# Designing a minibinder against a hemerythrin domain

The target was a hemerythrin domain-containing protein from a Betaproteobacteria bacterium, and the binder was a 64-residue minibinder.

Target sequence: MPKSRSKAEGAIEMLKEDHAKVQKAFKEFEKMDREDTETLKQVVQTVCEELKVHTTLEEEIFYPAVREAIEDEDIMNEASVEHETAKMLMEQLENMGPDDPSYHATFTVLGEYVKHHVKEEEGEMFPQAKKTDLDFEDLGQRMRERKQELMGATQQQEA

Starting binder: MEEDDDDDDDDELERLVEMAFRAFHREMRKLYKNGGPGAEEEIRRLAQALIRLLQALAMQRQQQ

The predicted pose of the binder on its target:
Amino acid sequence: MPKSRSKAEGAIEMLKEDHAKVQKAFKEFEKMDREDTETLKQVVQTVCEELKVHTTLEEEIFYPAVREAIEDEDIMNEASVEHETAKMLMEQLENMGPDDPSYHATFTVLGEYVKHHVKEEEGEMFPQAKKTDLDFEDLGQRMRERKQELMGATQQQEA
Amino acid sequence: MEEDDDDDDDDELERLVEMAFRAFHREMRKLYKNGGPGAEEEIRRLAQALIRLLQALAMQRQQQ
Repeated sequence: MPKSRSKAEGAIEMLKEDHAKVQKAFKEFEKMDREDTETLKQVVQTVCEELKVHTTLEEEIFYPAVREAIEDEDIMNEASVEHETAKMLMEQLENMGPDDPSYHATFTVLGEYVKHHVKEEEGEMFPQAKKTDLDFEDLGQRMRERKQELMGATQQQEA
Repeated sequence: MEEDDDDDDDDELERLVEMAFRAFHREMRKLYKNGGPGAEEEIRRLAQALIRLLQALAMQRQQQ
């Protein structure tokens, strides 16, 4: 019997929710006043932190399981390169100040790259993974627990 | 009158970005399949070049 049926979402549903949240943030970023550099910096830092948590869950839990289960090595290798490329962009943003003339453009490129990555995952990887015997509810539970550890470590430093 | 929701310029950048991503990933696949030692470093160099190109395109567009 499901414990709390409405909350037992599988790994793919969890990842799709993260994707939707991040893509909404990139769309809202495009509407922001470019001269409000403090707000821009806060949005960039928040999105980058969320992306780092998201990619950590994929790299530690989801991708290893899917790589073992599907025959498509090319799509898994492509996804890993896309993670590395996104990390390069996020590192550049962390080393920039919001007054850097490339700041807005670099975050825009990150947003377009994330949009492409999400399209490949949801359009190609996830359908293949769904055809396997993977236990997405178990993967989702492991990913939620790991996410709480990553977010809890950050919150313990707020006091 | 042709008034789409003002996304013609966004569509052009998105299209160019998509073309660039597809070309990059095609080269990456060749390197994964046929590359020996150093293939990952070459892929990293290609990713950095791609990032610089996309940044230049995005900056050019925001100055228009």

The site was mostly helical. The target offered nonpolar side chains at V81, M88, L89, A105 and V109, rings at Y113 and H116, hydrogen-bonding groups at T85, Q92 and T106, and charges at R34, E78, E82 and E112. Two binder helices lay against this surface.

All structures and changes in binding described here came from computation, and none was measured. Each round altered the best design so far, called the reference. Below, residues belong to the binder unless identified as the target's.

## Round 1: A47L and A58L

The substitutions A47L and A58L were predicted to weaken binding. On helix 2, A47 had grazed target T85 and M88, while A58 had rested against target A105. With both leucines, the binder could not be placed reliably. Crowding was a plausible cause, but neither position could be singled out. The starting design remained the reference.

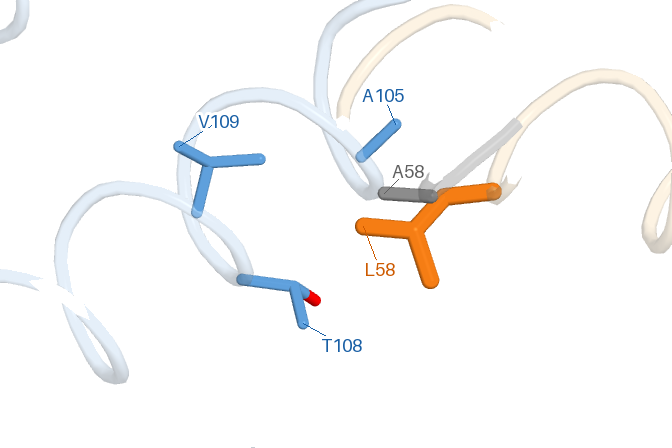
A58L near target A105, T108 and V109, with the old side chain gray, the new one orange and target residues blue. Each close-up shows one of several predicted models, with close polar atoms joined by dashes; the description keeps to bonds found in a majority of the models.

## Round 2: F21Y and A47Q

F21Y with A47Q was predicted to strengthen binding, and the pair was carried forward. On helix 1, Y21 kept the ring's packing against target Y113 and H116 and added a hydrogen bond to target E82. Q47 reached further than alanine, hydrogen bonding to target T85 and the backbone of target V81 while lying against target M88.

Nearby, H25 switched its hydrogen bond from target E82 to target Y113, and F24 and M28 lost some packing. The new polar contacts probably outweighed those losses, though the credit could not be divided between the substitutions.

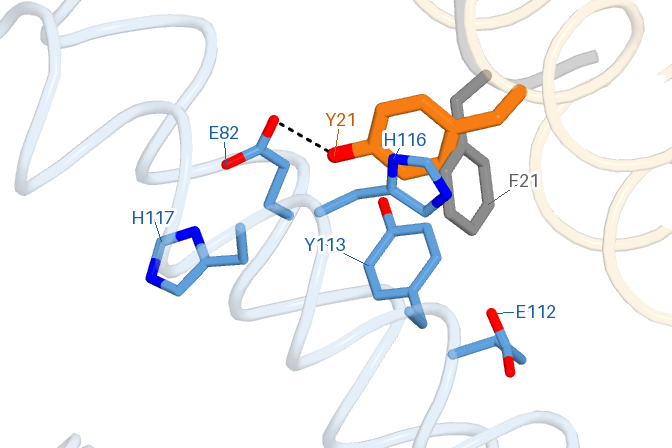
F21Y among target E82, E112, Y113, H116 and H117.

## Round 3: E18R, R29E and R61T

The combination of E18R, R29E and R61T underperformed in silico and was dropped. R29, on helix 1, had formed a salt bridge with target E78, whereas E29 put a negative charge beside target D74 and E78. Repulsion was a likely cost. However, R18 also loosened the contact with target H116, and T61 lost a faint one with target T108.

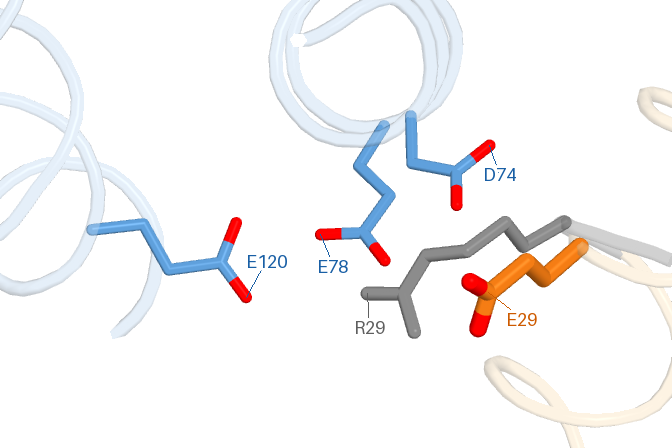
R29E with target D74, E78 and E120.

## Round 4: I43V

I43V alone was disfavored by the calculation, so isoleucine stayed. On helix 2, I43 had only brushed target V81, and the smaller valine packed against it more fully. The contacts did not explain this result.

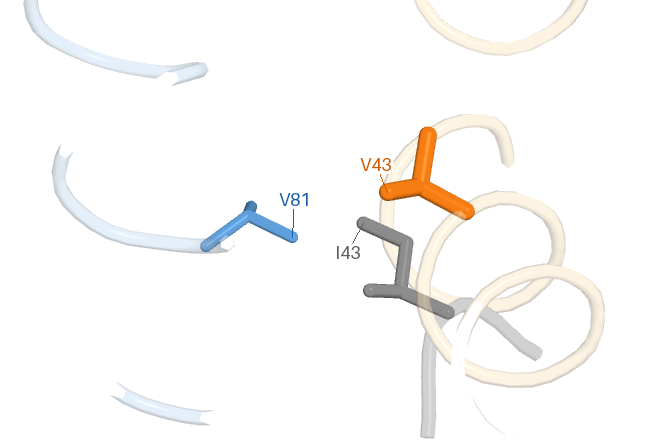
I43V beside target V81.

## Round 5: Q48W and L50F

The design carrying Q48W and L50F was predicted to bind worse and was set aside. Both helix 2 positions had been marginal to the interface. W48 now lay against target M88 and Q92, and F50 against target Y113. The large rings may have fitted awkwardly despite the added contact.

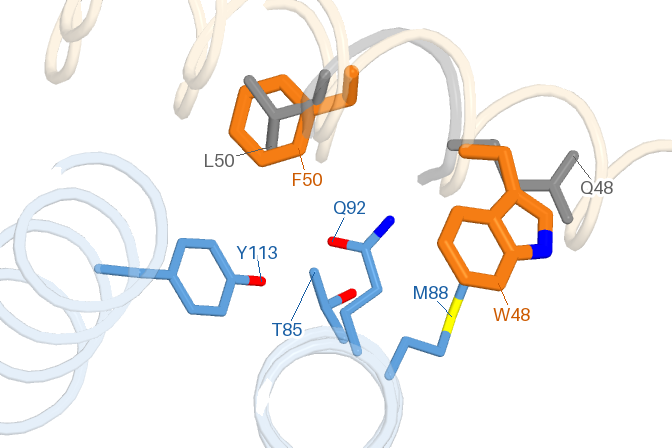
Q48W and L50F with target T85, M88, Q92 and Y113.

## Round 6: Q62E

Q62E was predicted to boost binding and entered the reference. Near the end of helix 2, Q62 had touched target R34 and A105 and hydrogen bonded to target H104. Glutamate kept these contacts and added a salt bridge to target R34, packing against target H104 and a hydrogen bond to the backbone of target A105. Since glutamine and glutamate are nearly the same size, the gain probably came from the charged carboxylate.

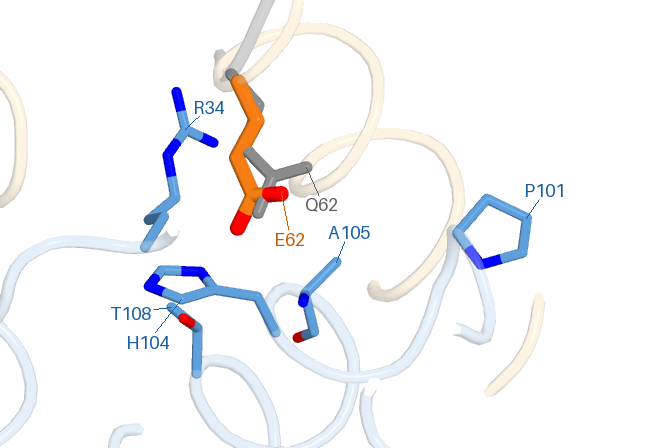
Q62E among target R34, P101, H104, A105 and T108.

## Round 7: L54P and E62D

Together, L54P and E62D were predicted to diminish binding, and neither was kept. The shorter D62 lost all of glutamate's steady contacts. P54 touched target A105 and T106 as well as leucine's partner, target V109, but the binder shifted and Q55 lost its hydrogen bonds to target Q92 and T106. Proline lacks a backbone amide hydrogen and may have distorted helix 2.

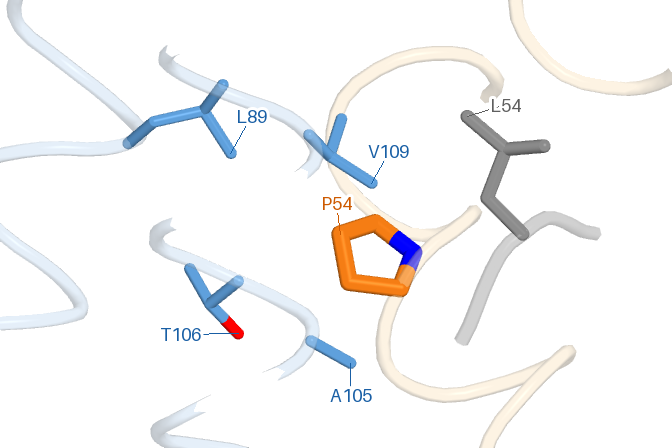
L54P with target L89, A105, T106 and V109, the old binder overlaid on the new pose.

## Round 8: F24Y, Q47L and M59F

With F24Y, Q47L and M59F, the design was predicted to bind far worse, and the reference stood. F24 had lacked a steady partner, M59 had rested on target S102 and A105, and Q47 had hydrogen bonded to target V81 and T85. Leucine's side chain cannot make such bonds. As in round 1, no reliable binding arrangement emerged, which cast suspicion on the shared L47 without isolating it.

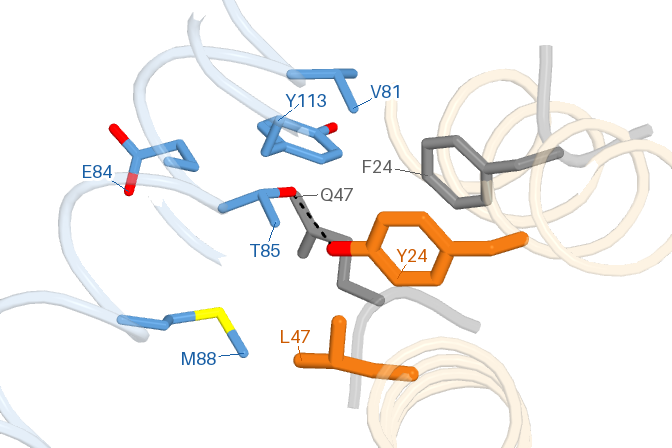
Q47L and F24Y near target V81, E84, T85, M88 and Y113.

## Round 9: Y21H and R29N

The calculation disfavored Y21H with R29N, and both were discarded. H21 still lay against target E82, Y113 and H116 but lacked tyrosine's hydrogen bond to the backbone of target Y113. N29 replaced the salt bridge to target E78 with a hydrogen bond. Either the smaller ring or the lost charge could have been responsible.

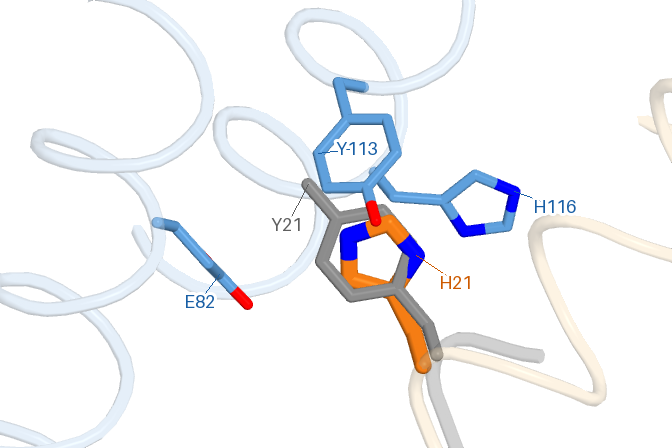
Y21H beside target E82, Y113 and H116.

## Round 10: L50H and L54M

L50H and L54M were predicted to weaken binding greatly and were not retained. H50 turned a faint contact with target Y113 into a hydrogen bond, and M54 stayed against target V109. Elsewhere, Y32 lost its packing with target N77, and Q47 its bond to the backbone of target V81. A local gain may thus have disturbed the wider fit.

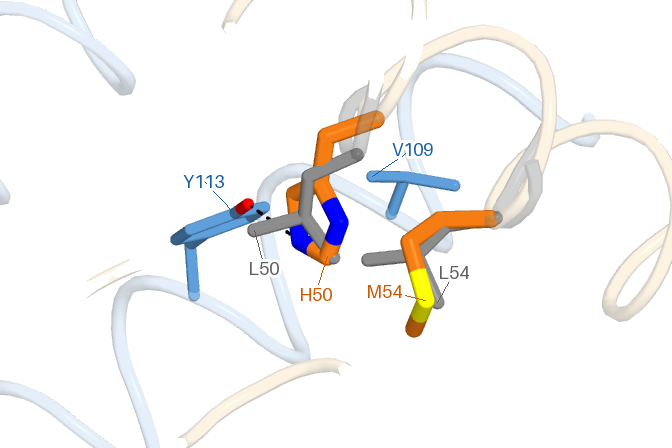
L54M and L50H with target V109 and Y113.

## Round 11: Q48H and Q55E

Q48H with Q55E underperformed in silico, leaving the reference unchanged. H48 gained contact with target M88, but E55 only skimmed target Q92 and T106, to which Q55 had hydrogen bonded. An amide can both donate and accept hydrogen bonds, whereas a carboxylate only accepts. That may be why the exchange that suited position 62 seemed unsuitable here.

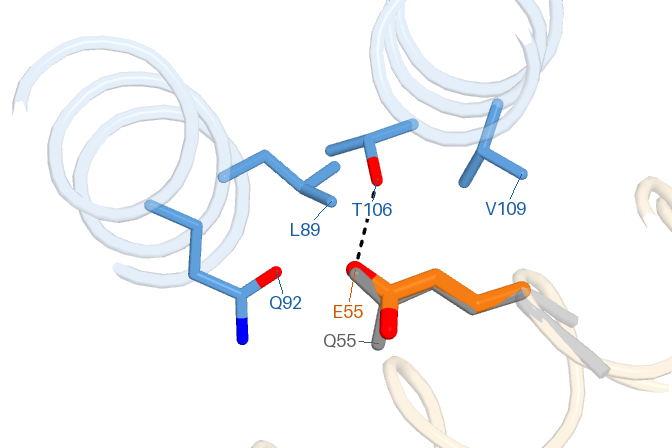
Q55E among target L89, Q92, T106 and V109.

## Round 12: E14R, Y21H and I43F

E14R, Y21H and I43F were strongly disfavored by the calculation and were dropped. R14 replaced a like-charge approach to target E112 with a salt bridge, but sat near the positive target K115. H21 hydrogen bonded to target E82 and H116 while losing target Y113. F43 reached target V81, whose backbone bond with Q47 disappeared. That bond had also been lost in round 10, suggesting that it mattered.

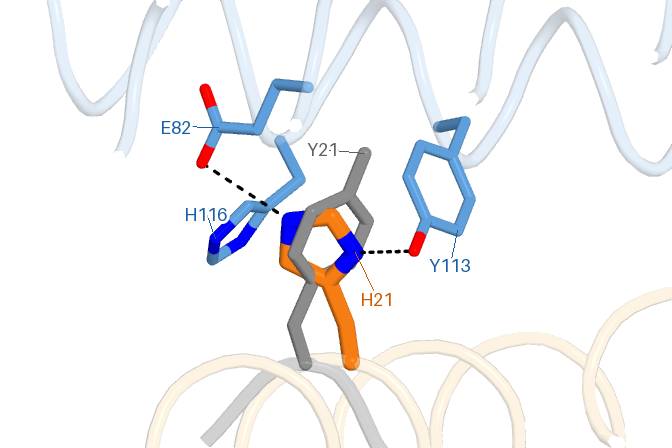
Y21H with target E82, Y113 and H116.

## Round 13: M28V and A58V

The design with M28V and A58V was predicted to bind better and became the reference. V28 made less contact with target V81 than methionine had. V58 extended alanine's contact with target A105 to target T108 and V109. Filling this patch with a compact nonpolar group was the likelier source of the gain, although neither substitution was tested alone.

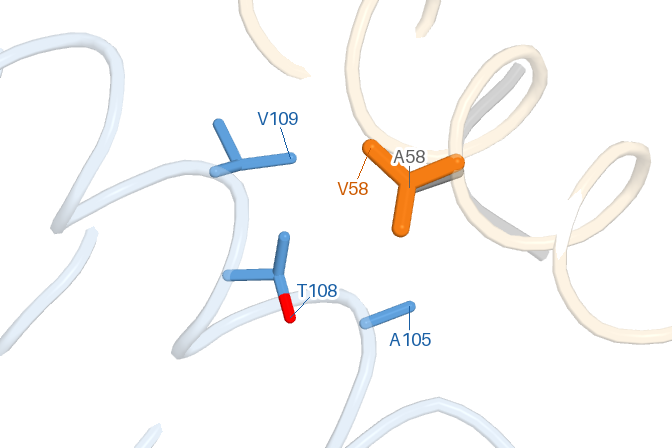
A58V beside target A105, T108 and V109.

## Round 14: V17T and I51R

V17T plus I51R was predicted to diminish binding sharply and was rejected. In the middle of helix 2, I51 had nestled against target T85, M88 and L89, and arginine kept only the last of these. T17 drew away from target E112, while Y21, Q47 and Q55 also lost contacts. Placing a charge on a largely nonpolar patch was probably costly.

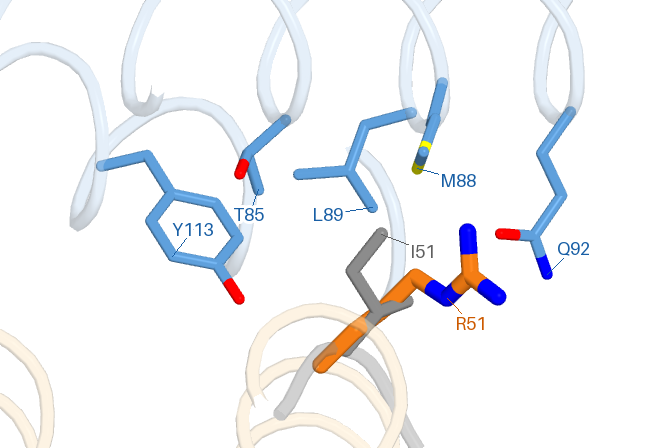
I51R among target T85, M88, L89, Q92 and Y113.

## Round 15: V17L, G38D and L54A

V17L, G38D and L54A together outperformed the reference in silico and were adopted. L17 still lay against target E112 and A54 against target V109, while loop position 38 remained without a steady partner. E18 traded packing for a hydrogen bond to target H116, Y21 lost its contacts with target E82, and R22 approached the like-charged target K119. These mixed changes offered no clear explanation.

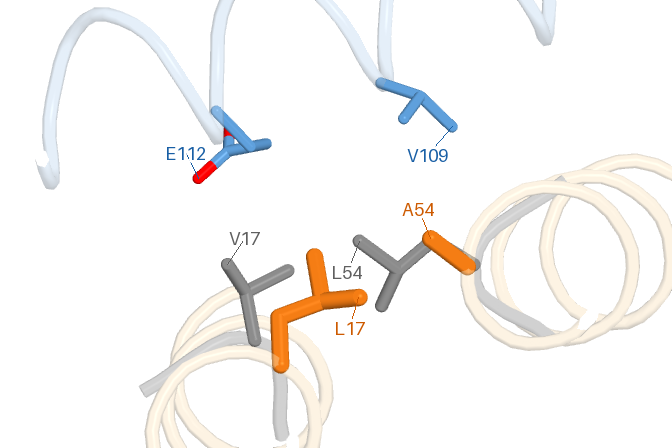
V17L and L54A with target V109 and E112.

## Round 16: Y32H and K33R

Y32H and K33R left predicted binding about the same and were not carried forward. On helix 1, H32 kept tyrosine's contact with target N77 but lost target V81. R33 preserved lysine's salt bridge to target D74, as might be expected when one positive side chain replaces another.

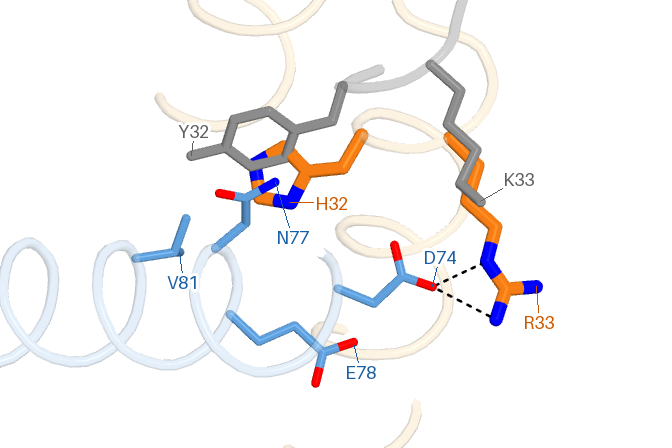
Y32H and K33R near target D74, N77, E78 and V81.

## Round 17: Y21F and Y32L

The calculation favored Y21F with Y32L, and both joined the reference. F21 packed against target E112, Y113 and H116, as tyrosine had. The bond to target E82 had already gone in round 15, so the hydroxyl was plausibly dispensable. L32 stayed on target N77 and exchanged target V81 for target E78. The predicted gain came despite the loss of E14's salt bridge to target K115 and E18's bond to target H116.

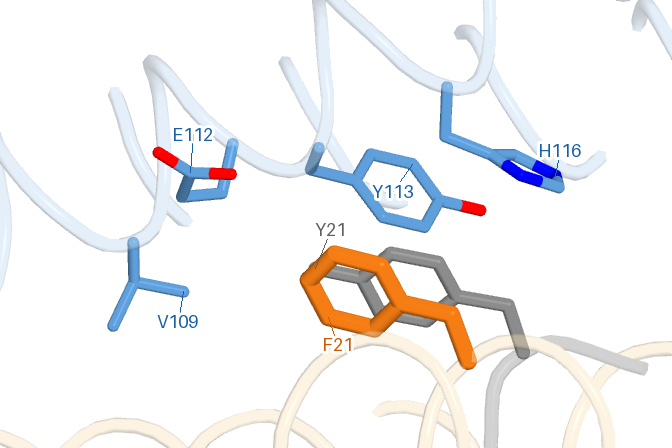
Y21F among target V109, E112, Y113 and H116.

## Round 18: D10R and K33R

D10R with K33R made no appreciable difference to predicted binding, so the reference was retained. Neither helix 1 position had a steady partner in that reference. R10 formed a salt bridge with target E30, R33 with target D74, and E14 with target K115. Such peripheral ion pairs may have added little because water competes for them.

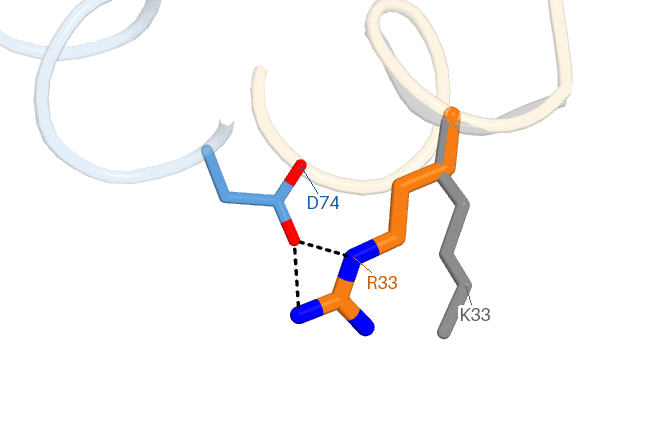
K33R beside target D74.

## Round 19: L17Q, Q55M and V58I

The variant with L17Q, Q55M and V58I was predicted to bind much worse and was discarded. Q17 kept only a light contact with target E112, and M55 could not reproduce glutamine's hydrogen bonds to target Q92 and T106. I58 held target T108 but lost target A105, and E62 ceased packing against target H104. As in rounds 7 and 11, the lost Q55 bonds were a plausible contributor.

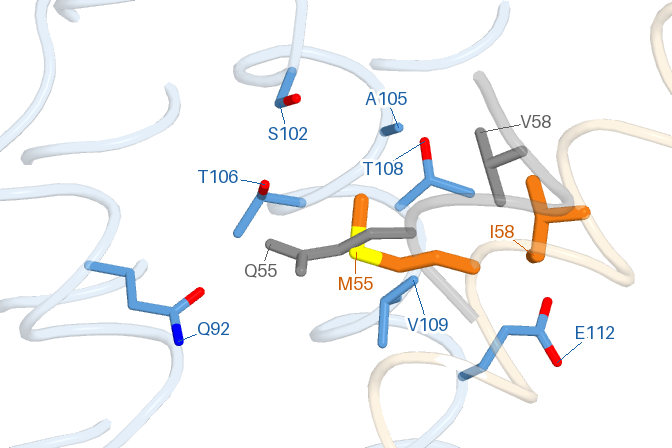
Q55M and V58I with target Q92, S102, A105, T106, T108, V109 and E112.

## The resulting design

The best design overall came from round 17. It was predicted to bind far better than the start, with a confidently modelled interface. It carried V17L, M28V, Y32L, G38D, A47Q, L54A, A58V and Q62E, while position 21 had returned to phenylalanine.

Final binder: MEEDDDDDDDDELERLLEMAFRAFHREVRKLLKNGGPDAEEEIRRLQQALIRLAQALVMQREQQ

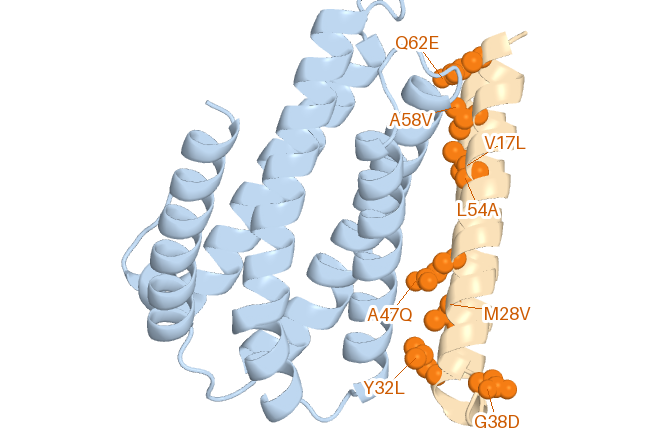
The final complex, with the target pale blue, the binder pale orange and side chains that differ from the start as orange spheres.

## What this target wants from a binder

On helix 2, the predictions favored nonpolar packing flanked by polar anchors. I51 covered target T85, M88 and L89, and the compact A54 and V58 fitted around target A105, T108 and V109. Glutamine suited position 47, bonding to target E84, T85 and the V81 backbone, and position 55, bonding to target Q92 and T106. Glutamate at 62, beside target R34 and H104, was the only gain isolated to one substitution, although its salt bridge was absent from the final model.

On helix 1, the favored designs had an aliphatic residue at 17, phenylalanine or tyrosine at 21 against target Y113 and H116, and arginine at 29 facing target E78.

The predictions disfavored valine at 43, as well as designs with leucine at 47, charge at 51, proline at 54, aspartate at 62, histidine at 21, rings at 48 or 50, or replacements for R29 or Q55. Most of these warnings came from combined substitutions, so individual blame remained uncertain. Extra salt bridges at the rim brought no predicted benefit.